# Designing a minibinder around Trp34 of a bacterial DUF309 protein

Trp34 was the landmark of this site: a broad, flat aromatic side chain on a helix of the target, a DUF309 domain-containing protein from Bacteria. Around it lay greasy residues (Leu35, Ile49, Ile53, Leu69) and a polar rim that included Glu31, Arg42, Gln46, Gln50 and His57. The binder was a 74-residue minibinder. In the starting model, its Phe16, Met67 and Phe71 all rested against Trp34, while its fifth helix supplied most of the remaining contacts.

Structures and binding outcomes alike were computed by a structure prediction model. They are reasonable guesses, not measurements.

Target sequence: MVKRIFDDAAFRAGVKLFNHGDYFAAHEAWEELWLSASGDTRHFLQGLIQWAIALYHFQRGNLNGARKLFHSGDALLTPLAPAWQGVCVAALRQDMASFLAEVSHGGEHDPVANTPRHGESLRQKPMIRRAS

Starting binder sequence: QRAVANTEPLARLARFRAFSAEARRAVERGDKEGARRVFESYGLSVSEADLDELMETDPEDVQLMSMNIVFPAQ

Folding the sequences together gives this model.
């Protein structure tokens, strides 16, 4: 029997926090679930935790840290696209890539592009969505 | 402590938290060989490349970087 991740209260709490921009708290909400998980569930939560902290770093102006964790989480989540246990993984990835585009393309060490200020992306912030 | 294997769920939870705290302290000290010994003392292998990357990691991110070493994507 497949356990659906949205049946877990800690997962749902983290999604609410993530979608409200409270990224450090989102990662904390998922940490206990991640520590008890295995297989693809662990990789999924690991990737989400890393993407939450990538956004936390972006908010605080650590653009190199944001880029590093975005790519790290992408490696974990790409095998689970386009959707996994009711989560729209591909949609979230698109949101992340769009939101962090300056970090993904230019990086901090080559800042010729006009990089937004700390936590001020001109793009819609990423949202974790249900596939229903 | 259930010490049957490093990867048992309960042992894994407790050891990962202790391991990552010790690894973070070694990174804060700039002690690469200390960090290597932390991995080894927990029965974990670490490549030279991963260890080098860990040493350049912001201490706040050591736990997250260690996740990838302990539970790689593959």
């Amino acid at each position: 029997m497949v356990k659906r991740i949205f049946d877990d209260a800690a997962f749902r709490a983290g999604v609410k926090l993530f979608n409200h921009g409270d990224y450090f708290a989102a990662h904390e909400a998922w940490e206990e679930l991640w520590l008890s998980a295995s297989g693809d569930t662990r990789h999924f939560l690991q990737g989400l935790i890393q993407w939450a902290i990538a956004l936390y770093h972006f908010q605080r102006g650590n653009l190199n840290g944001a880029r590093k964790l975005f790519h790290s989480g992408d490696a974990l989540l790409t095998p689970l696209a386009p959707a996994w246990q009711g989560v729209c993984v591909a949609a979230l990835r698109q949101d992340m890539a769009s939101f962090l585009a300056e970090v993904s393309h230019g990086g901090e060490h080559d800042p010729v592009a006009n990089t937004p200020r700390h936590g001020e992306s001109l793009r819609q912030k990423p949202m974790i969505r249900r596939a229903s | 402590q259930r010490a049957v294997a490093n990867t048992e769920p309960l042992a894994r939870l407790a050891r990962f938290r202790a391991f990552s705290a010790e690894a973070r302290r070694a990174v804060e000290r700039g002690d690469k060989e200390g960090a290597r010994r932390v991995f080894e003392s927990y029965g974990l292998s670490v490549s030279e490349a991963d260890l080098d990357e860990l040493m350049e990691t912001d201490p706040e991110d050591v736990q997250l970087m260690s996740m990838n070493i302990v539970f790689p994507a593959q």

Each mutant was compared with the baseline, meaning the best design so far.

## A11K

Consequence of A11K: predicted binding was preserved, at about the baseline level. Ala11, in the binder's first helix, had no steady contact with the target, and neither did Lys11. A charged side chain that touches nothing would be expected to change little. The baseline stayed as it was.

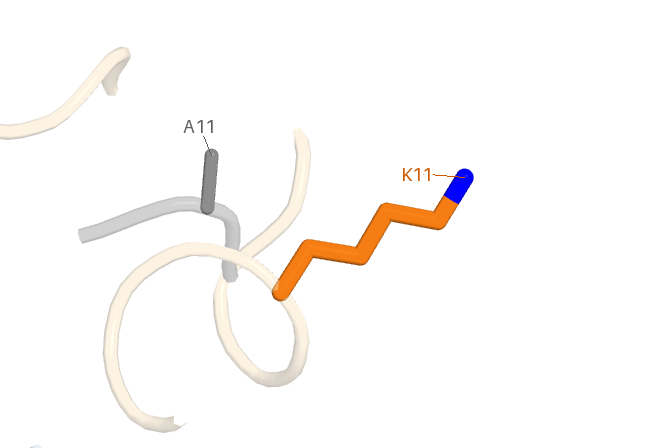
Close-up of A11K on the binder, old side chain gray and new one orange, with no target residue (blue in these views) close enough to be drawn. In every panel, a dashed line is a polar contact in that particular model; the discussion ignores those that don't recur across predictions.

## F16L

By the model's reckoning, the F16L mutant was a weaker binder than the baseline. Phe16, in the binder's second helix, had lain against the target's Trp34 and Leu35; Leu16 kept only Trp34. The binder's Gln63 also lost its hydrogen bond to Glu31. Leucine is smaller and not aromatic, which probably left Trp34 less well covered. The edit was dropped.

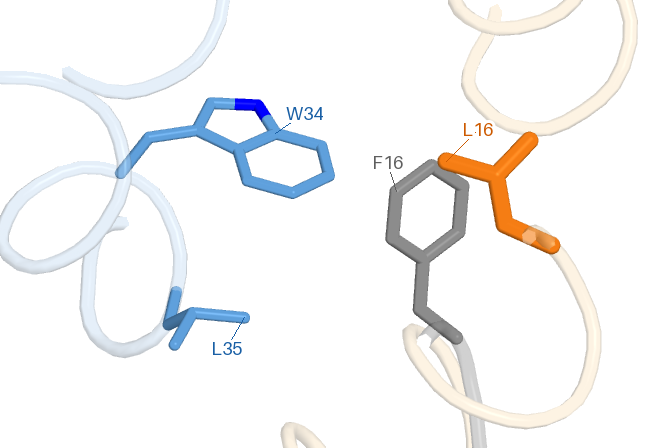
Close-up of F16L on the binder, with the target's Trp34 and Leu35.

## R12T

Introduced into the binder, R12T gave an improved predicted affinity. Arg12, in a loop just before the second helix, had no steady contact, and Thr12 made only a marginal one with the target's Leu35. That is too little to explain the gain, so the cause stays open. R12T was carried forward into the new baseline.

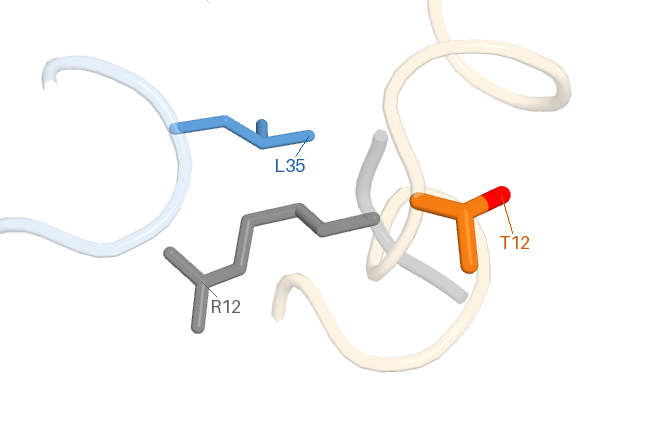
Close-up of R12T, with the old binder laid onto the new pose and the target's Leu35 shown.

## E60N + M65F

Consequence of E60N + M65F: weakened binding, as predicted. Both residues sit in the binder's fifth helix. Glu60 had contacted the target's His57 and formed a salt bridge with Arg60; Asn60, which carries no charge, did neither. Phe65 pressed more firmly on Lys68 and Leu69 than Met65 had. The lost salt bridge may have outweighed that, but the pair was not separated. Neither edit was kept.

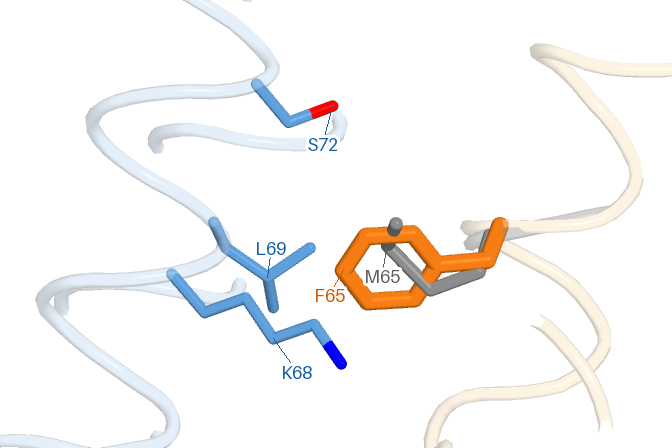
Close-up of M65F on the binder, with the target's Lys68, Leu69 and Ser72.

## D61F + F71L

By the model's reckoning, the D61F + F71L mutant was a far weaker binder than the baseline. Asp61, in the fifth helix, had hydrogen-bonded to the target's His57. Phe71, in the loop after it, had covered Trp34, Leu35 and Arg42. The model could not place the mutant reliably, so its new contacts cannot be read. Phenylalanine cannot replace aspartate's hydrogen bond, a likely part of the problem, but the two edits cannot be told apart. The baseline stood.

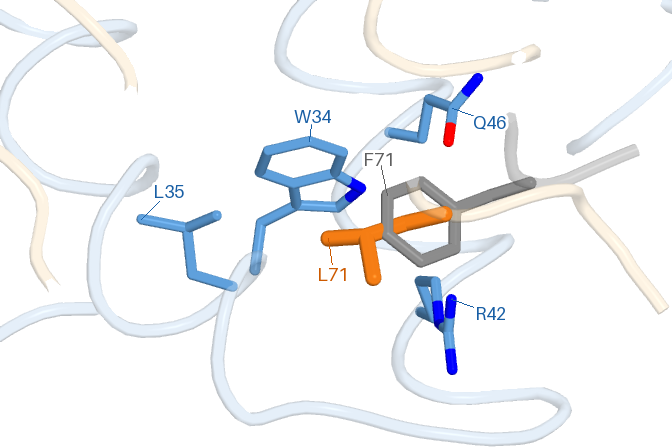
Close-up of F71L on the binder, with the target's Trp34, Leu35, Arg42 and Gln46.

## D61Q

Introduced into the binder, D61Q gave a badly compromised predicted affinity. Gln61 let go of the target's His57 and instead hydrogen-bonded to the backbone of Gly65 and rested on Leu69. Backbone hydrogen bonds from the binder's Met67 and Pro72, to Gln46 and His43, vanished too. Glutamine is polar but longer than aspartate and uncharged, so it was probably a poor stand-in beside His57. The edit was discarded.

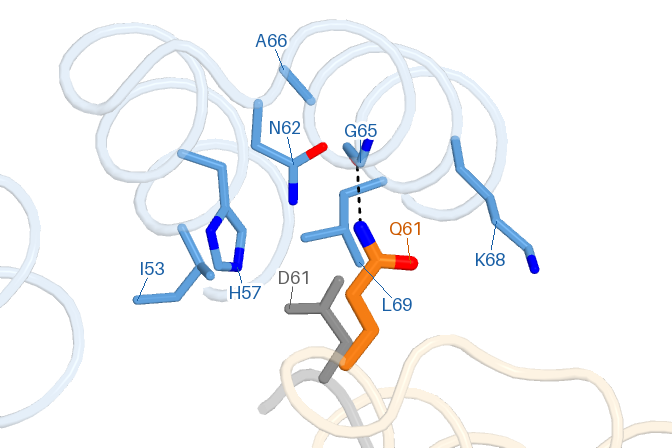
Close-up of D61Q on the binder, with target residues including His57, Gly65 and Leu69.

## L13Y + M67Q

Consequence of L13Y + M67Q: weakened binding, by prediction. Tyr13, in the second helix, gained a hydrogen bond to the target's Glu31 and contact with Leu35. Gln67, in the fifth helix, gained a hydrogen bond to Gln50 but lost Met67's contact with Ile49. The binder's Arg17 also lost its salt bridge with Glu31. Putting a polar side chain among greasy neighbours is a plausible cost, though the edits were tested only together. The baseline was unchanged.

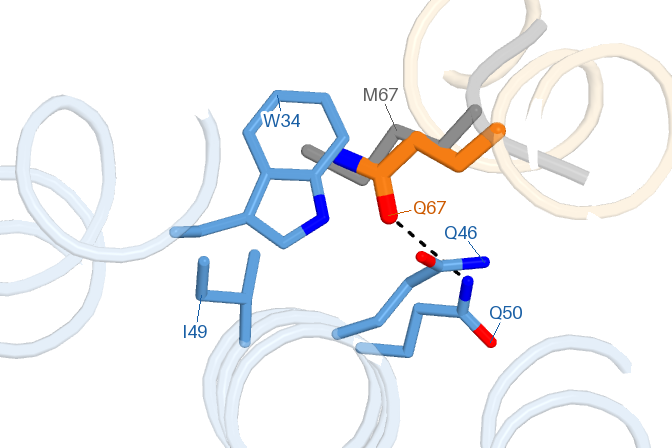
Close-up of M67Q on the binder, with the target's Trp34, Gln46, Ile49 and Gln50.

## A11K + L64Y

By the model's reckoning, the A11K + L64Y mutant was a stronger binder than the baseline. Leu64, in the fifth helix, had sat among the target's Ile49, Gln50, Ile53 and Leu69. Tyr64 kept the two isoleucines, reached His27 with both contact and a hydrogen bond, and held a backbone hydrogen bond to Gln50. Lys11 now sat near Arg42, a like charge that should not help. Tyrosine, both aromatic and polar, probably suited this mixed pocket, especially as A11K alone had changed little in the starting design. Both edits were carried forward.

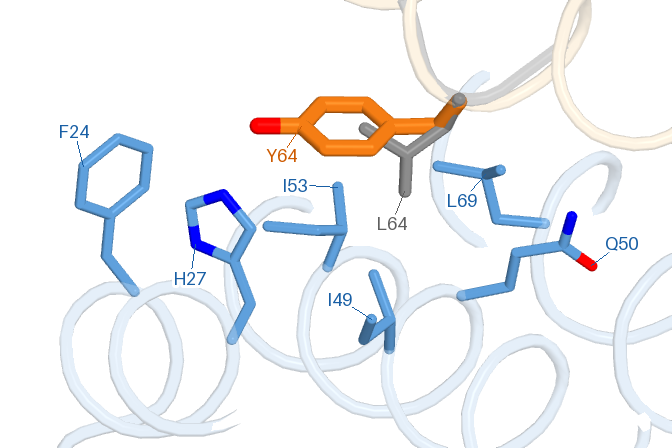
Close-up of L64Y on the binder, with target residues including His27, Ile49, Gln50 and Ile53.

## F71I

Introduced into the binder, F71I gave a compromised predicted affinity. Ile71 still touched the target's Trp34 and Arg42, as Phe71 had, while the binder's Leu13 lost its contact with Glu32. With the local contacts nominally intact, the likeliest reason is that isoleucine lacks the flat aromatic ring that phenylalanine offers Trp34. Phe71 was retained.

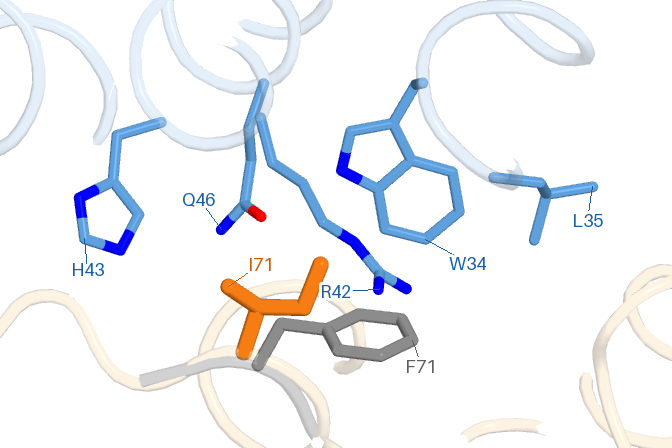
Close-up of F71I on the binder, with the target's Trp34, Leu35, Arg42, His43 and Gln46.

## E60D + M67F

Consequence of E60D + M67F: severely weakened binding in the prediction. Asp60 kept the negative charge but lost both the salt bridge with the target's Arg60 and the contact with His57, presumably because it is shorter. Phe67 still covered Trp34, Gln46 and Ile49 but lost the backbone hydrogen bond to Gln46. How much each edit cost is unknown. Neither was kept.

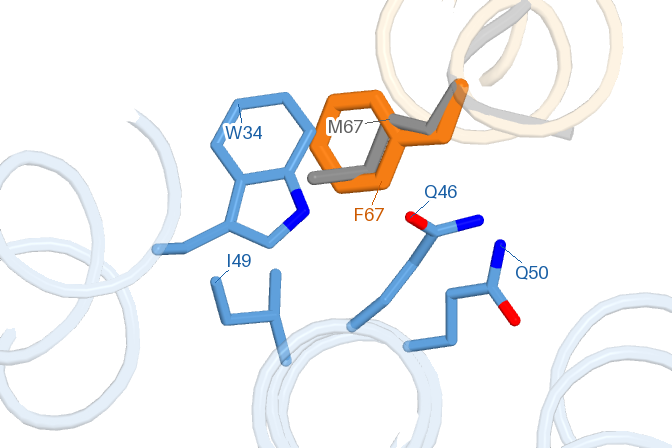
Close-up of M67F on the binder, with the target's Trp34, Gln46, Ile49 and Gln50.

## M67I

By the model's reckoning, the M67I mutant was a far weaker binder than the baseline. This edit stood alone. Ile67 stayed on the target's Trp34 and Gln46 but lost Ile49 and the backbone hydrogen bond to Gln46. Isoleucine is as greasy as methionine but shorter and branched, so shape, rather than polarity, was probably at fault. Met67 stayed.

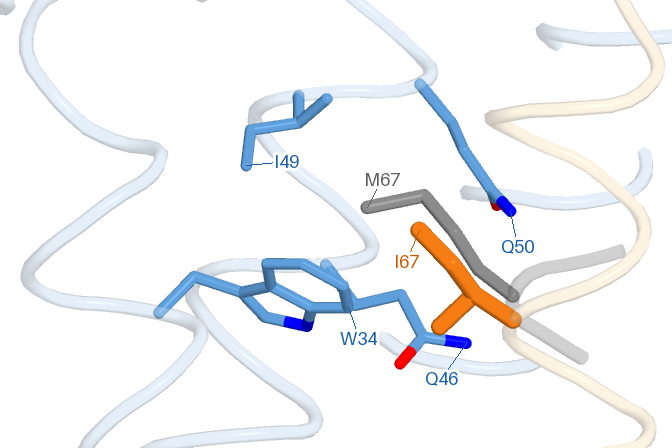
Close-up of M67I on the binder, with the target's Trp34, Gln46, Ile49 and Gln50.

## Y64F + M65E

Introduced into the binder, Y64F + M65E gave a severely compromised predicted affinity. Tyr64 had hydrogen-bonded to the target's His27, and Met65 had rested on Leu69 and Ser72. No dependable placement emerged for the mutant, so its contacts are unknown. Phe64 lacks the hydroxyl group and Glu65 brings charge towards greasy Leu69; either could have hurt. The baseline held.

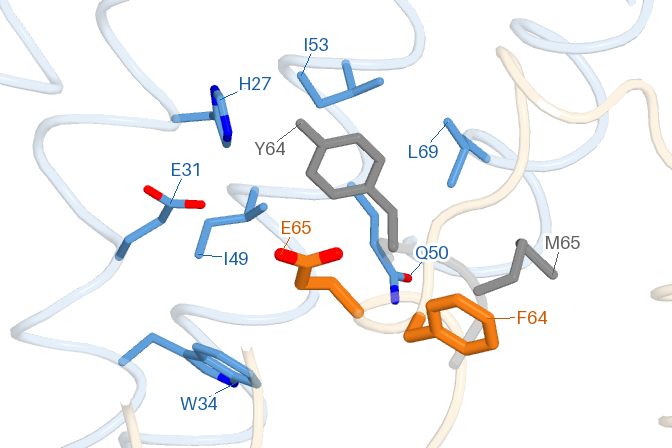
Close-up of Y64F + M65E, laid onto the earlier design's pose, with target residues including His27, Ile53 and Leu69.

## Q63Y

Consequence of Q63Y: strengthened binding, according to the model. Gln63, in the fifth helix, had hydrogen-bonded to the target's Glu31, and Tyr63 did the same. Elsewhere, the binder's Glu53 gained a backbone hydrogen bond to Lys68 and Tyr64 regained contact with Leu69, while Met65 lost that residue. These small shifts do not clearly account for the gain. Q63Y joined the baseline.

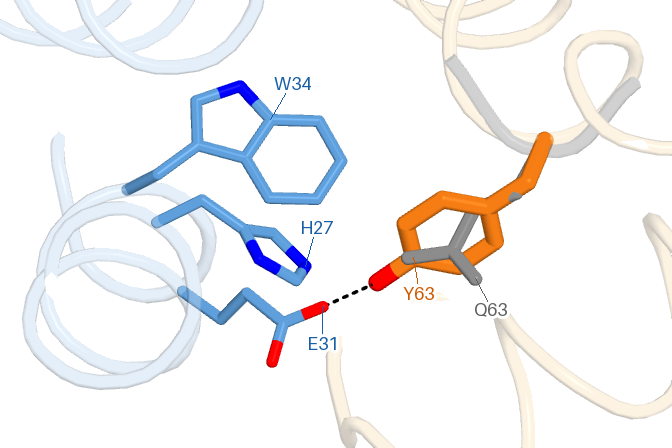
Close-up of Q63Y on the binder, with the target's His27, Glu31 and Trp34.

## L13A + A73P

By the model's reckoning, the L13A + A73P mutant was about as good a binder as the baseline. Ala13 gave up the target's Leu35 but touched Glu31 and Glu32, with a backbone hydrogen bond to the latter. Pro73, in the C-terminal loop, rested on Leu76. Tyr64's hydrogen bond to His27 disappeared, so gains and losses may have balanced. The baseline was not replaced.

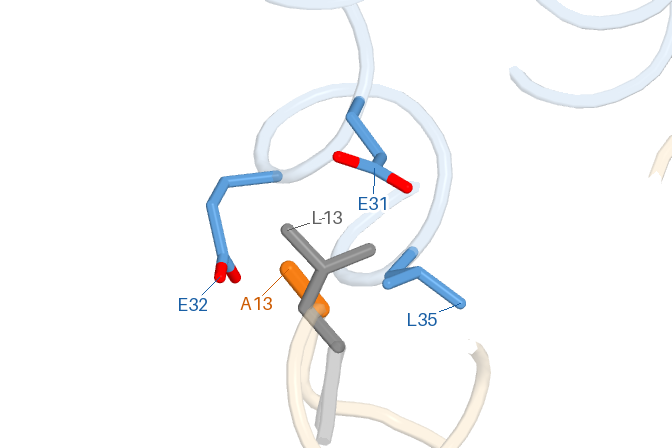
Close-up of L13A on the binder, with the target's Glu31, Glu32 and Leu35.

## K11R + A73P

Introduced into the binder, K11R + A73P left the predicted affinity essentially conserved. Arg11's side chain hydrogen-bonded to the backbone of the target's Leu35, yet remained near Arg42, another positive charge. Pro73 again settled on Leu76. The new hydrogen bond may have been offset by that persisting like-charge pairing. The baseline remained.

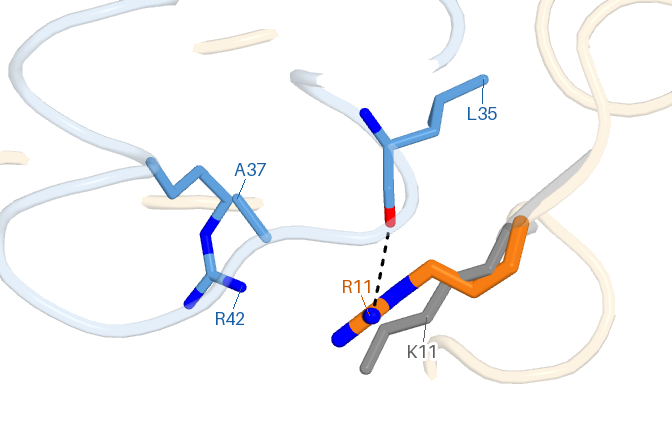
Close-up of K11R on the binder, with the target's Leu35, Ala37 and Arg42.

## L13A + M65A

Consequence of L13A + M65A: binding was preserved, in the model's estimate. Ala13 again swapped Leu35 for Glu32, and Ala65 lost Met65's contact with the target's Ser72. The binder's Glu53 and Thr57 also lost their contacts with Lys68. The contacts alone would have suggested a loss, so they do not explain this result. The baseline was kept.

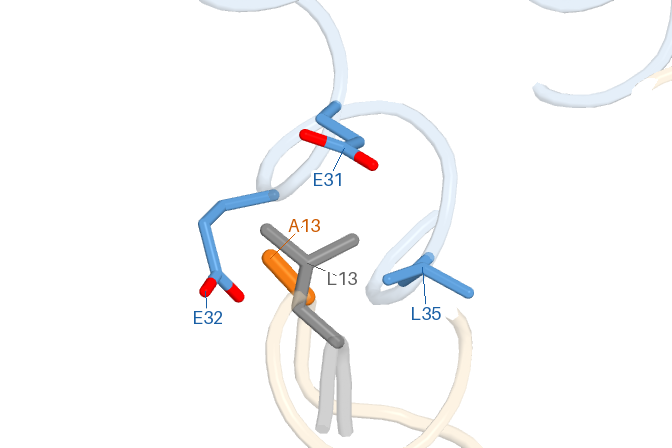
Close-up of L13A, from the mutant that also carried M65A, with the target's Glu31, Glu32 and Leu35.

## D61E

By the model's reckoning, the D61E mutant was a weaker binder than the baseline. Glu61 preserved the charge and the hydrogen bond to the target's His57 but lost contact with Leu69. Glu60 also came away from His57, and Glu53 from Lys68. The extra length of glutamate probably disturbed a snug fit. Asp61 stayed.

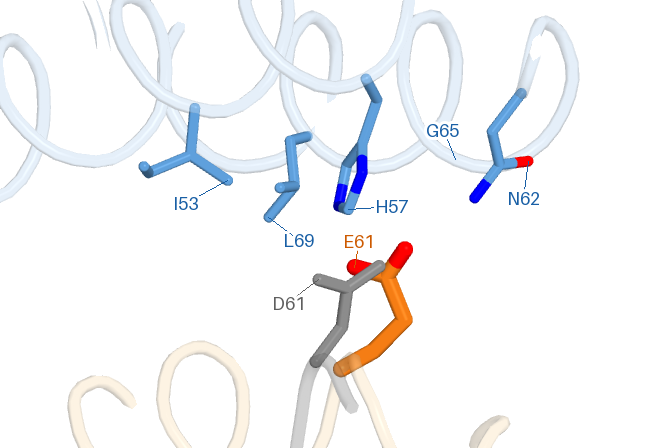
Close-up of D61E on the binder, with target residues including His57, Gly65 and Leu69.

## D61H

Introduced into the binder, D61H gave a compromised predicted affinity. His61 still hydrogen-bonded to the target's His57, touched Leu69 and added Gly65. However, Phe16 lost Leu35 and Glu53 lost Lys68. Histidine is bulkier than aspartate and lacks its negative charge, which may be why keeping the hydrogen bond was not enough. The edit was set aside.

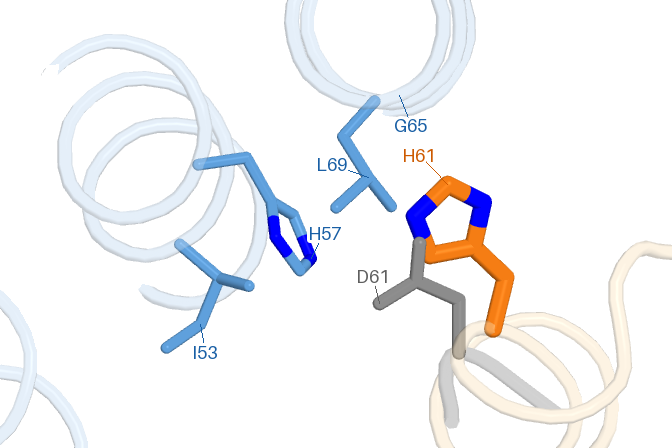
Close-up of D61H on the binder, with the target's Ile53, His57, Gly65 and Leu69.

## Y63E + Y64I

Consequence of Y63E + Y64I: weakened binding, as predicted. Glu63 placed a negative charge near the target's Glu31, where Tyr63 had made a hydrogen bond. Ile64 kept Gln50 and Ile53 but lost His27, Ile49 and Leu69. Like-charge repulsion and the loss of a polar aromatic ring both fit the result, but their shares cannot be separated. Both tyrosines stayed.

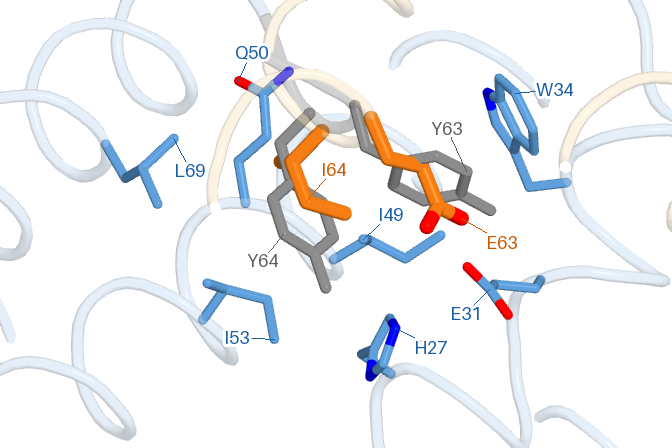
Close-up of Y63E + Y64I on the binder, with target residues including His27, Glu31, Ile49 and Leu69.

## The best design

The overall best was the baseline carrying A11K + R12T + Q63Y + L64Y, predicted to bind far better than the start. Whether it binds in reality is unknown.

Final binder sequence: QRAVANTEPLKTLARFRAFSAEARRAVERGDKEGARRVFESYGLSVSEADLDELMETDPEDVYYMSMNIVFPAQ

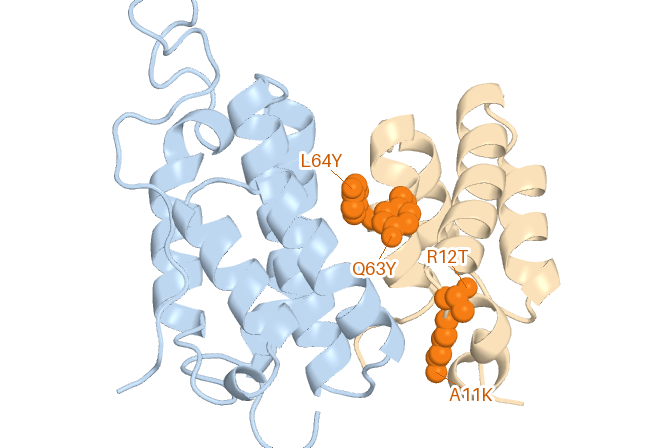
The whole final complex, with the target pale blue, the binder pale orange and the side chains that differ from the start as orange spheres.

## What this target wants from a binder

The predictions favor an aromatic clamp on the target's Trp34. Phe16 and Phe71 each lost ground when replaced singly by an aliphatic side chain. Between them, position 67 favored methionine: isoleucine alone was very costly, and glutamine and phenylalanine also fared badly, though each came with another edit.

Beside His57, position 61 favored aspartate, short and negatively charged. Glutamine, glutamate and histidine were all worse on their own, so a hydrogen bond to His57 did not suffice. Glutamate at position 60, paired with Arg60, also looked worth keeping, but both of its replacements were tested in company.

Position 64 appeared to want tyrosine, which can meet greasy residues and His27 at once, although no trial isolated it. Tyrosine was also favored at position 63, near Glu31, where an added negative charge is best avoided. Threonine at position 12 helped for reasons the contacts do not reveal.

Positions 11, 13 and 73 seemed more tolerant, as did position 65 towards alanine, though much of that evidence comes from paired edits. The predictions therefore favor leaving the Trp34 and His57 contacts intact and exploring elsewhere.